Designing a minibinder for a flatworm alpha-soluble NSF attachment protein

The binder covers a largely helical surface of alpha-soluble NSF attachment protein from Platyhelminthes, where hydrophobic side chains lie among lysines and arginines. Every effect on binding described here, like every structure, comes from computation rather than measurement.

Target sequence: MDENERKAREFLEKAQKKIKGRIFIFYILRAGKSSMDNKLLRYGAKEHLTKAVICNFLIDTINGQKALQTYEEAYPLFADSRECTLLKKISEALNHESVEGFTAAVAEYDSITRLEPWTTEMLLKLKKTIADEEDIT

Starting binder, 82 residues: SNQAKIDSILSQIIDILILMVDENPDATKKELLKKVLEDKVLRDLVAERLGLMGKPQTPENIREELSYMFSITYDVWKKMDQ

Here is the predicted structure of the unmutated complex.
Amino acid sequence: MDENERKAREFLEKAQKKIKGRIFIFYILRAGKSSMDNKLLRYGAKEHLTKAVICNFLIDTINGQKALQTYEEAYPLFADSRECTLLKKISEALNHESVEGFTAAVAEYDSITRLEPWTTEMLLKLKKTIADEEDIT
Amino acid sequence: SNQAKIDSILSQIIDILILMVDENPDATKKELLKKVLEDKVLRDLVAERLGLMGKPQTPENIREELSYMFSITYDVWKKMDQ
């Protein structure tokens, strides 16, 4: 392998990891405790927490599961939501490496509540991580 | 829109916090938090964001919010450096 190509791949991996971390920080803070205390954002809190959990899953499955458990325990309104149910089904699909389970969970949610474009895009990226793992090189 | 501006200010705060973490690799979390809480630009951005969110812009609220934002940013960013 070309030394320049190896260095370029290393820089891209590091940059990608930092970009995921930066996005993760944004959605955690956007959804955080002060957003739940703000009456103007009260109705949006479930969506913010959903985005934060998805970002955690994009880092790795364990981080997503820890975030989901933390938010479920801390926020009763979220715990009782359709969003929390969706994320639990996503967690199960990731554990079983089941693209079918993942797709069924998203379709079930979307049949009643339309997903935001950002959320749809991120869920598609997350589903691809299952397929990429099946294509081990 | 108001939501877009709230989000834009959050992005600016995160970018400044990340820069401060990267520029102070030897500082402890507590040492760096002290510098963060003294930073006028960060305090003004947090105050503006609180105001747009309909929350009081008191020194206590600014300090509390900035401390929270820093703690999350620091912990995540240091983990991503691994």
């Amino acid at each position: 392998m070309d030394e320049n190509e190896r260095k370029a791949r290393e820089f891209l991996e590091k940059a990608q990891k930092k970009i995921k971390g930066r996005i993760f920080i944004f959605y955690i803070l956007r959804a955080g405790k002060s957003s739940m205390d703000n009456k103007l954002l009260r109705y949006g809190a479930k969506e913010h927490l959903t985005k934060a959990v998805i970002c955690n899953f994009l880092i790795d499955t364990i981080n997503g599961q820890k975030a989901l458990q933390t938010y479920e325990e801390a926020y009763p309104l979220f715990a009782d939501s359709r969003e929390c149910t969706l994320l639990k089904k996503i967690s199960e699909a990731l554990n079983h490496e089941s693209v079918e389970g993942f797709t069924a969970a998203v379709a079930e949610y979307d049949s009643i509540t339309r997903l935001e474009p950002w959320t749809t895009e991120m869920l598609l990226k997350l589903k691809k991580t299952i397929a990429d793992e099946e294509d081990i090189t | 829109s108001n939501q877009a501006k709230i989000d834009s200010i959050l992005s600016q705060i995160i970018d400044i916090l990340i820069l401060m973490v990267d520029e102070n690799p030897d500082a402890t979390k507590k040492e760096l938090l002290k510098k963060v809480l003294e930073d006028k630009v960060l305090r003004d951005l947090v105050a503006e964001r609180l105001g747009l969110m309909g929350k009081p812009q008191t020194p206590e609220n600014i300090r509390e919010e900035l401390s929270y934002m820093f703690s999350i940013t620091y912990d995540v960013w240091k983990k991503m450096d691994q």

The binder's helices 1 and 4 meet over the target's I25, F26 and L29, while salt bridges reach the target's R22 and R30 alongside. Each design makes replacements in the template, the best sequence so far, and is compared with it.

Design 1. D7L+E65Y. The binder's D7 in helix 1 lies against the target's F26 and forms a salt bridge with its R30; E65 in helix 4 hydrogen-bonds to the target's S34. Predicted binding is reduced, and the binder cannot be placed reliably. Leucine cannot pair with arginine and tyrosine may fit poorly beside the serine, but the two effects cannot be separated.

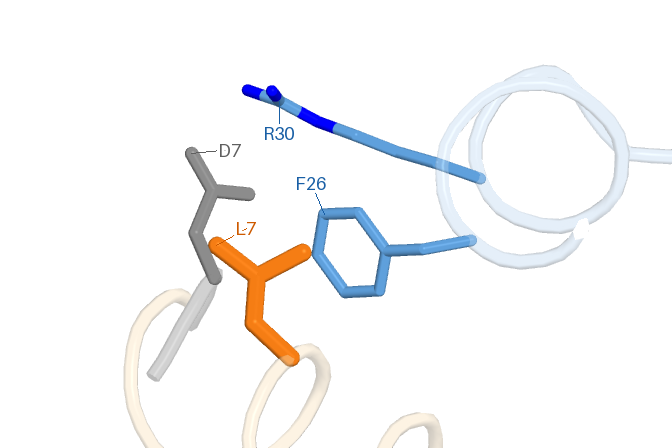
D7L beside the target's F26 and R30, with the old side chain gray, the new one orange and target residues blue. In every panel, a dashed line is a polar contact in that particular model; the text goes by what most predictions agree on, which may be fewer bonds.

Design 2. S11Y+I18W. In helix 1, S11 makes a backbone hydrogen bond with the target's R22, and I18 grazes its R22 and I25. Predicted binding is essentially unchanged, so the template stays. The binder shifts, setting Y11 against the target's R22 and F26, and W18 against its K17, K18, G21 and I25. New polar contacts form, but the binder's W77 leaves the target's K18 and R22, so gains and losses may cancel.

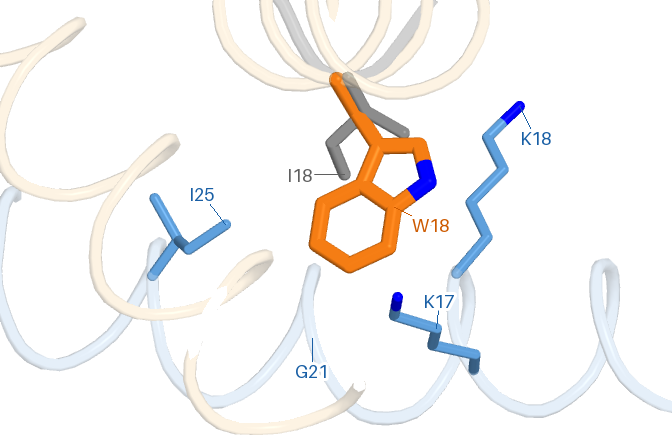
I18W with the target's K17, K18, G21 and I25.

Design 3. L10F+D15K+K55E. In helix 1, L10 nestles among the target's F26, L29 and R30, and D15 pairs with its R22. The binder's loop residue K55 skims the target's S34 and D37. Predicted binding is greatly reduced, with no dependable arrangement of the complex. Lysine would put a positive charge beside the arginine, and phenylalanine may overfill the leucine's space.

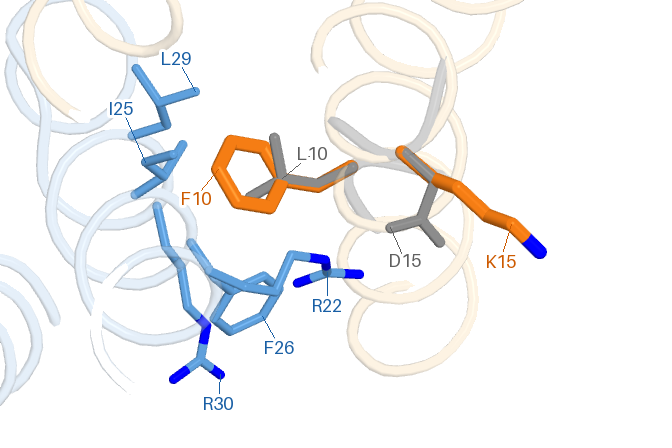
L10F and D15K with the target's R22, I25, F26, L29 and R30.

Design 4. Q3E+K55E. Q3 in helix 1 only brushes the target's R30, and K55 has its light contacts with the target's S34 and D37. Predicted binding improves, and this becomes the template. The binder's V76 gains contact with the target's I59, yet E3 remains marginal and E55 sits near the target's like-charged D37. An acid might suit this generally basic surface, but the contacts do not explain the gain.

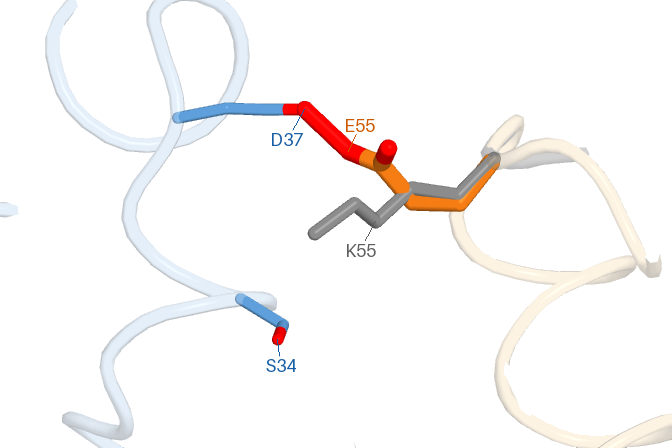
K55E near the target's S34 and D37.

Design 5. I18V+Y68L+M69A. The binder's I18 rests on the target's R22. In helix 4, Y68 covers the target's L29 and G32, and M69 also meets that leucine. Predicted binding is reduced. A69 keeps its contact, but L68 hardly reaches the leucine and V18 has no steady partner. Smaller side chains probably leave the hydrophobic surface less well covered.

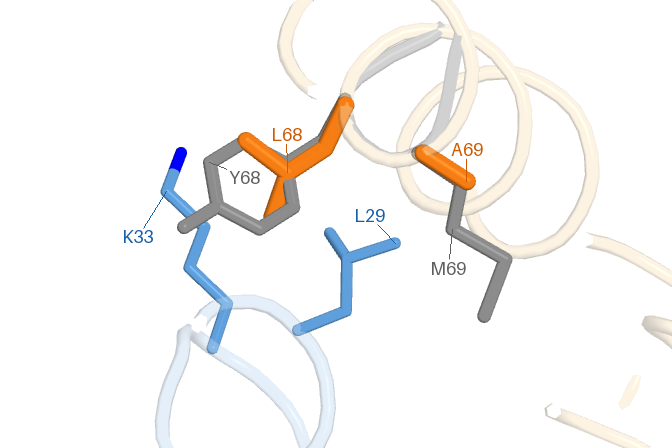
Y68L and M69A with the target's L29 and K33.

Design 6. D15S+M69L+K79I. The binder's D15 pairs with the target's R22, and M69 touches its L29. K79 in helix 4 lies along the target's I59 and forms a salt bridge with its D60. Predicted binding is sharply reduced, and the binder's position becomes uncertain. Removing the charges behind both bridges is a plausible cause, though branched leucine may also fit worse than flexible methionine.

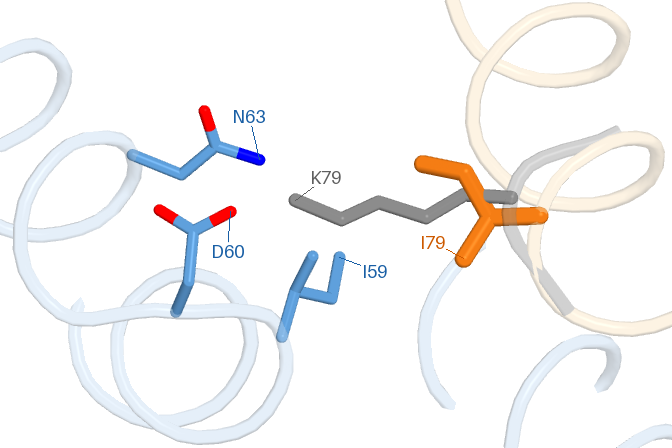
K79I with the target's I59, D60 and N63.

Design 7. I14V+M80L. I14 in helix 1 sits centrally among the target's R22, I25, F26 and L29; M80 in helix 4 reaches its K17 and G21. The pair reduces predicted binding. V14 loses the target's F26 and L29, and L80 loses its G21. Both replacements stay hydrophobic, so the likely shortcoming is reach.

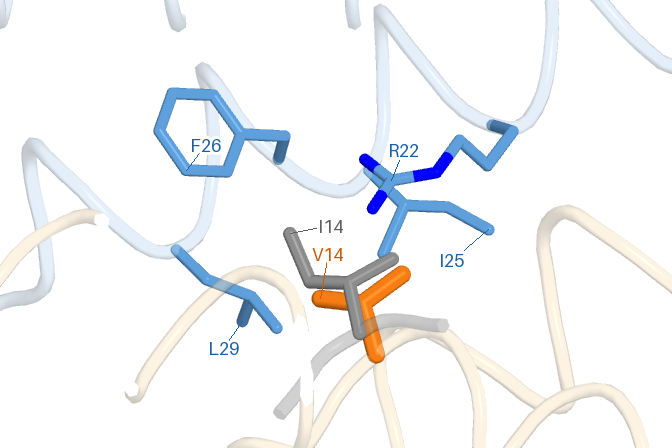
I14V among the target's R22, I25, F26 and L29.

Design 8. D7Y+E55R. The binder's D7 touches the target's F26 and pairs with its R30, while E55 lies near the target's acidic D37. Predicted binding is improved, and both replacements enter the template. Y7 gives up the salt bridge but lies against the target's F26, R30 and L41, and R55 grazes its S34. The binder's R49 and M53 also gain contacts with the target's S35 and S34, respectively. Broader aromatic packing and relief of charge repulsion may both contribute.

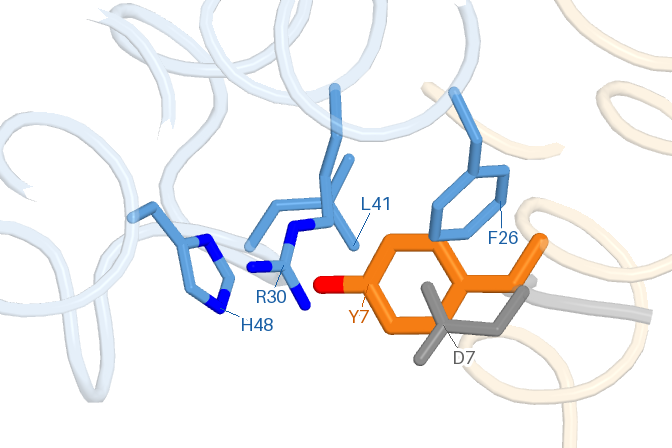
D7Y with the target's F26, R30, L41 and H48.

Design 9. Y7D+Y68S+M69L. The binder's Y7 spans the target's F26, R30 and L41, while Y68 and M69 share its L29. A large reduction in predicted binding follows, and no trustworthy complex emerges. Losing both aromatic rings probably strips away too much packing, and leucine at 69 may add to the cost.

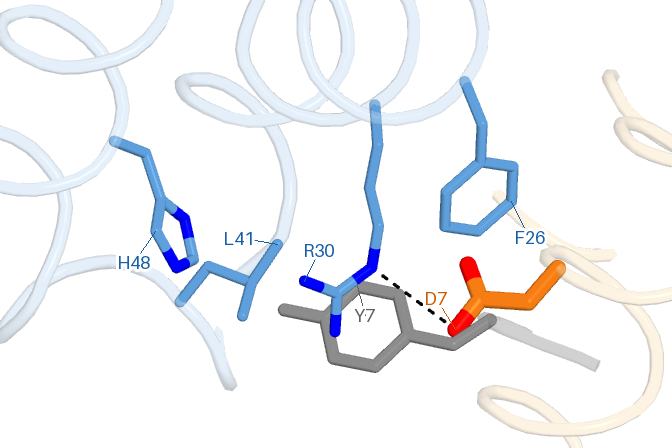
Y7D with the target's F26, R30, L41 and H48.

Design 10. S11F+D15K. The binder's S11 now only skims the target's R22 and F26, and D15 pairs with that arginine. Predicted binding is much reduced, with the docking left unresolved. Since an aromatic residue at 11 is accommodated in design 2, suspicion falls mainly on the charge reversal at 15.

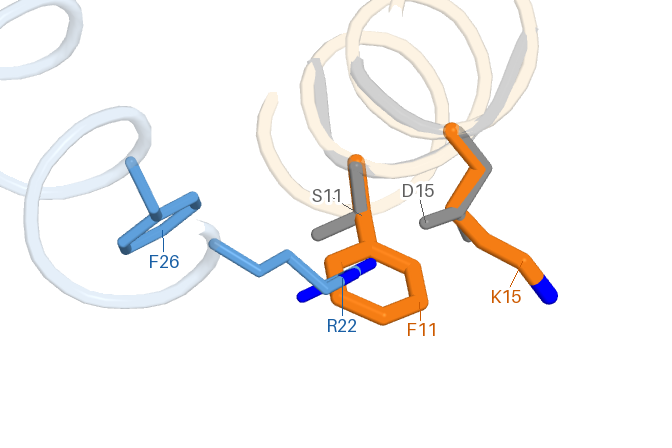
S11F and D15K beside the target's R22 and F26.

Design 11. L52I+E65I. L52 in helix 3 lightly touches the target's L40, and E65 hydrogen-bonds to its S34. Here predicted binding is reduced. I52 remains peripheral, while I65 rests against the serine and the binder's M53 loses contact with it. Isoleucine cannot hydrogen-bond to a hydroxyl, which may account for the loss.

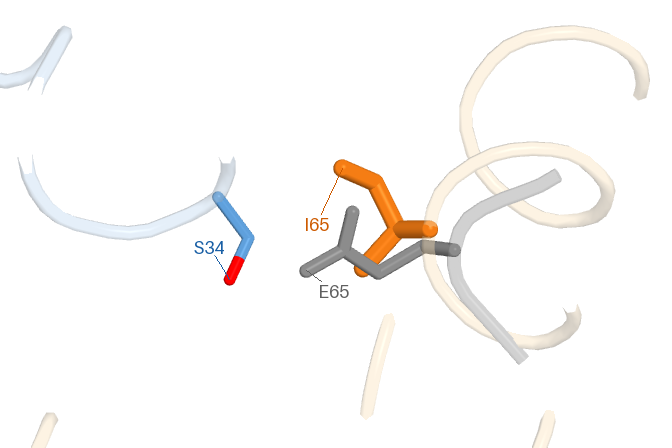
E65I beside the target's S34.

Design 12. Y7D+S11E. The binder's Y7 covers the target's F26, R30 and L41, and S11 grazes its R22 and F26. The result is reduced predicted binding. D7 pairs with the target's R30 and E11 with its R22, and both touch its F26. These bridges apparently fail to repay the lost tyrosine packing, perhaps because exposed charges are already well satisfied by water.

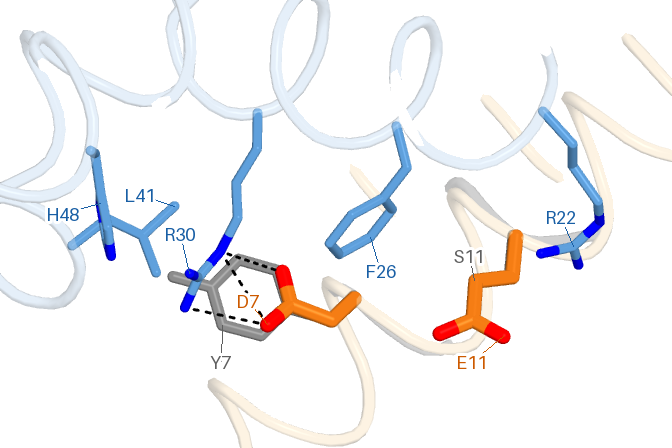
Y7D and S11E with the target's R22, F26, R30 and L41.

Design 13. M53H+G54S. M53 in helix 3 lies against the target's S34 and N38, with a backbone hydrogen bond to the latter; G54 in the following loop just reaches that asparagine. Predicted binding is severely reduced, and the binder has no well-defined placement. Histidine may not reproduce methionine's fit, or the turn may need glycine's backbone freedom.

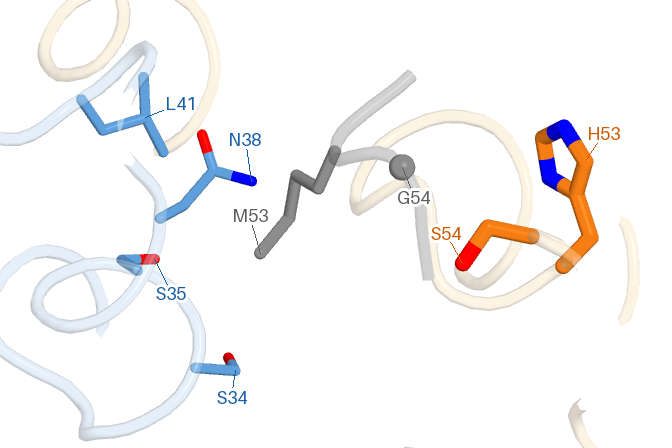
M53H and G54S with the target's S34, S35, N38 and L41.

Design 14. L19A+A27M+V76I. L19 in helix 1 and A27 in a loop have no steady target contact, whereas V76 in helix 4 touches the target's I25 and I59. Predicted binding improves, making this the new template. A19 and M27 remain uninvolved, I76 keeps both partners, and the binder's S11 and Y68 regain contacts with the target's R22 and G32, respectively. Isoleucine's extra carbon may fill the space better, although indirect effects of the other replacements cannot be excluded.

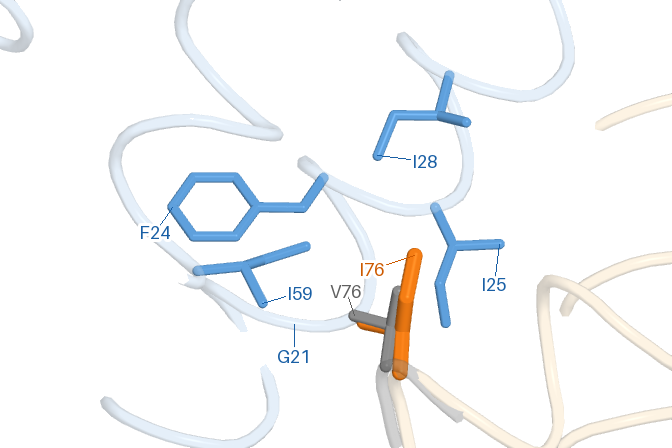
V76I with the target's G21, F24, I25, I28 and I59.

Design 15. Y68K+K79A. The binder's Y68 covers the target's L29 and G32, and K79 engages its I59 and D60. Predicted binding is heavily reduced, leaving the binder's orientation in doubt. Lysine at 68 would bring charge to a hydrophobic spot, while alanine at 79 offers neither length nor charge; either could be responsible.

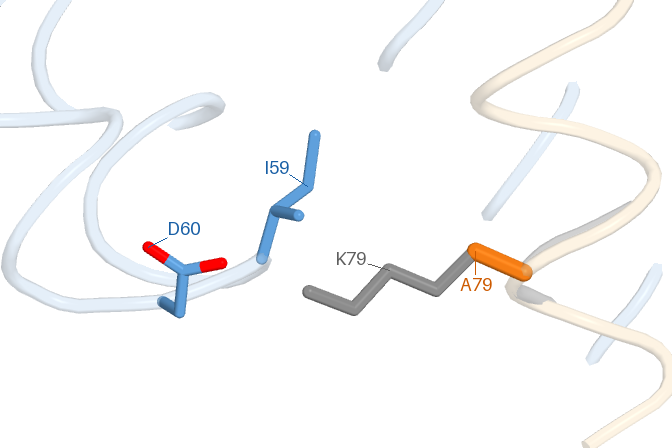
K79A near the target's I59 and D60.

Design 16. Y7D+E60A+Y68S. In this template, Y7 rests on the target's F26 and R30, and Y68 on its L29 and G32; E60 in the binder's helix 4 has no lasting partner. Predicted binding is reduced. D7 restores the bridge to the target's R30, but neither S68 nor A60 holds a contact. Lost aromatic packing is the likely cause. The larger loss in design 9 hints that M69L carries its own cost, though the templates differ.

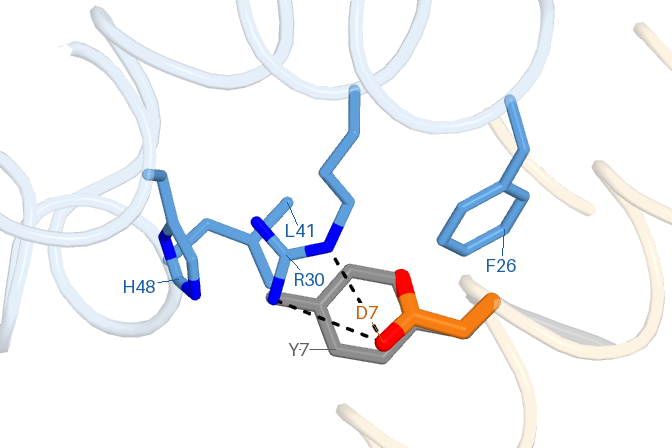
Y7D beside the target's F26, R30, L41 and H48.

Design 17. E38A+E60A. Neither of these binder glutamates, in helices 2 and 4, steadily touches the target. Predicted binding is about the same, and the template is kept. The alanines make no steady contacts either, suggesting that these charges matter little and that design 16's loss comes from its tyrosine replacements.

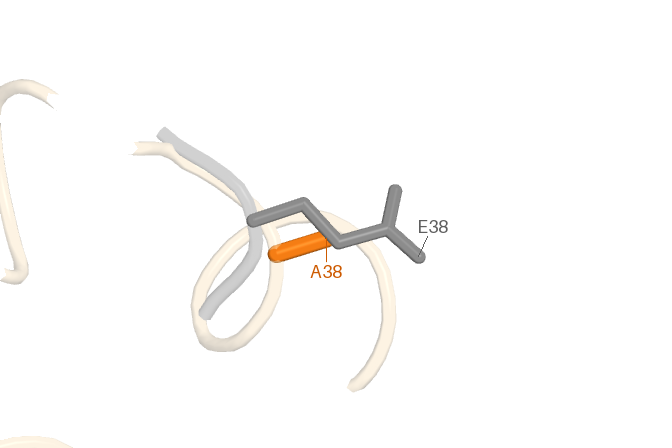
E38A, with no target residue close enough to be drawn.

Design 18. G54A+I76L. The binder's G54 brushes the target's N38, and I76 touches its I25 and I59. Predicted binding is greatly reduced. A54 has no steady contact, and L76 keeps the target's I25 but loses its I59. Leucine branches differently from valine and isoleucine, which both reach that residue. Alternatively, as in design 13, replacing the glycine may strain the turn.

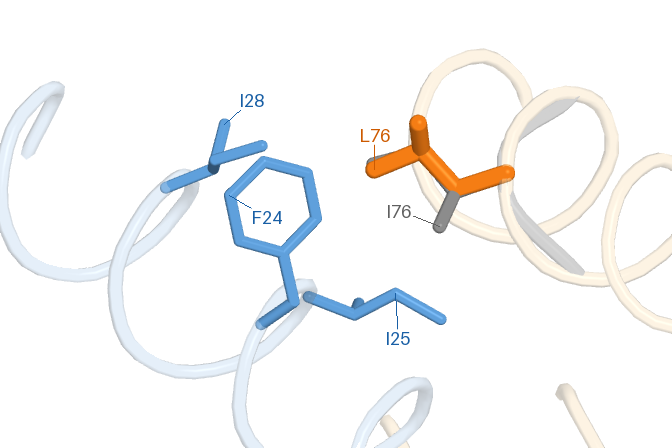
I76L with the target's F24, I25 and I28.

Design 19. Y7D+W77M+D81S. The binder's Y7 lies on the target's F26 and R30. In helix 4, W77 spreads over the target's K18, R22 and I25, and D81 skims its K14 and K18. Together these replacements reduce predicted binding. D7 and E3 both pair with the target's R30, but M77 loses its R22 and S81 holds no contact. Again, salt bridges seem not to make up for broad rings.

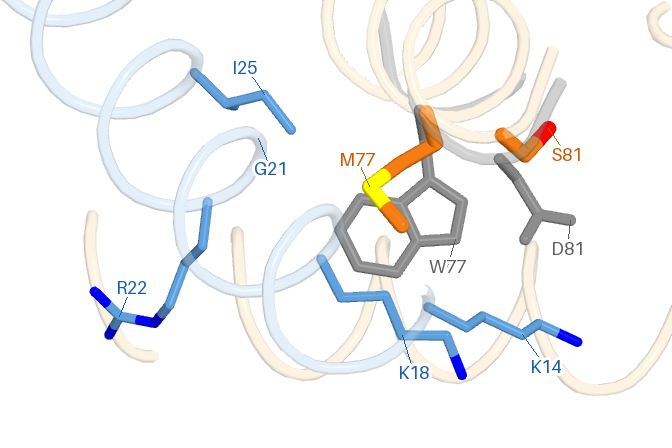
W77M and D81S with the target's K14, K18, G21, R22 and I25.

Design 14 is the best overall, with far better predicted binding than the start and a confidently modelled interface. It carries Q3E+D7Y+L19A+A27M+K55R+V76I.

Final binder: SNEAKIYSILSQIIDILIAMVDENPDMTKKELLKKVLEDKVLRDLVAERLGLMGRPQTPENIREELSYMFSITYDIWKKMDQ

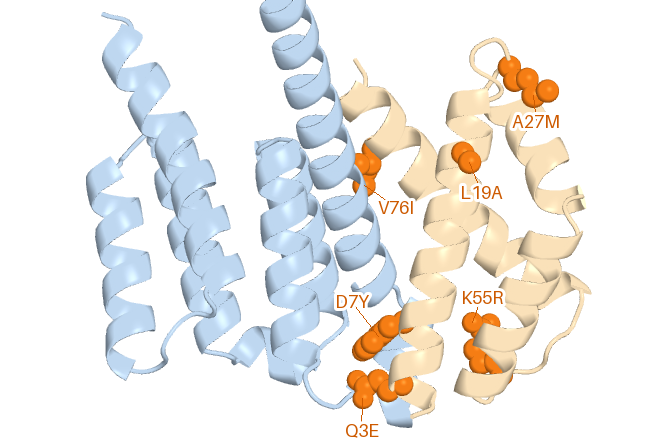
The final complex, with the target pale blue, the binder pale orange and side chains that differ from the start as orange spheres.

Because replacements always come in groups, preferences at single positions are inferences. The predictions favor full hydrophobic coverage of the target's I25, F26 and L29 by the binder's L10, I14, M69 and I72, with isoleucine at binder position 76 spanning the target's I25 and I59. Around this core they favor broad aromatic side chains: the binder's Y7 over the target's F26 and R30, Y68 over its L29 and G32, and W77 over its K18, R22 and I25. The binder's long M80 extends the coverage to the target's K17 and G21.

At the rim, the predictions favor an acid at binder position 15 for the target's R22, lysine at 79 for its D60, a hydrogen-bonding side chain at 65 for its S34, and the binder's M53 and G54 beside its N38. They argue against shrinking core side chains, putting leucine at binder position 69, placing a positive charge opposite the target's R22, or giving up an aromatic ring to gain an exposed salt bridge.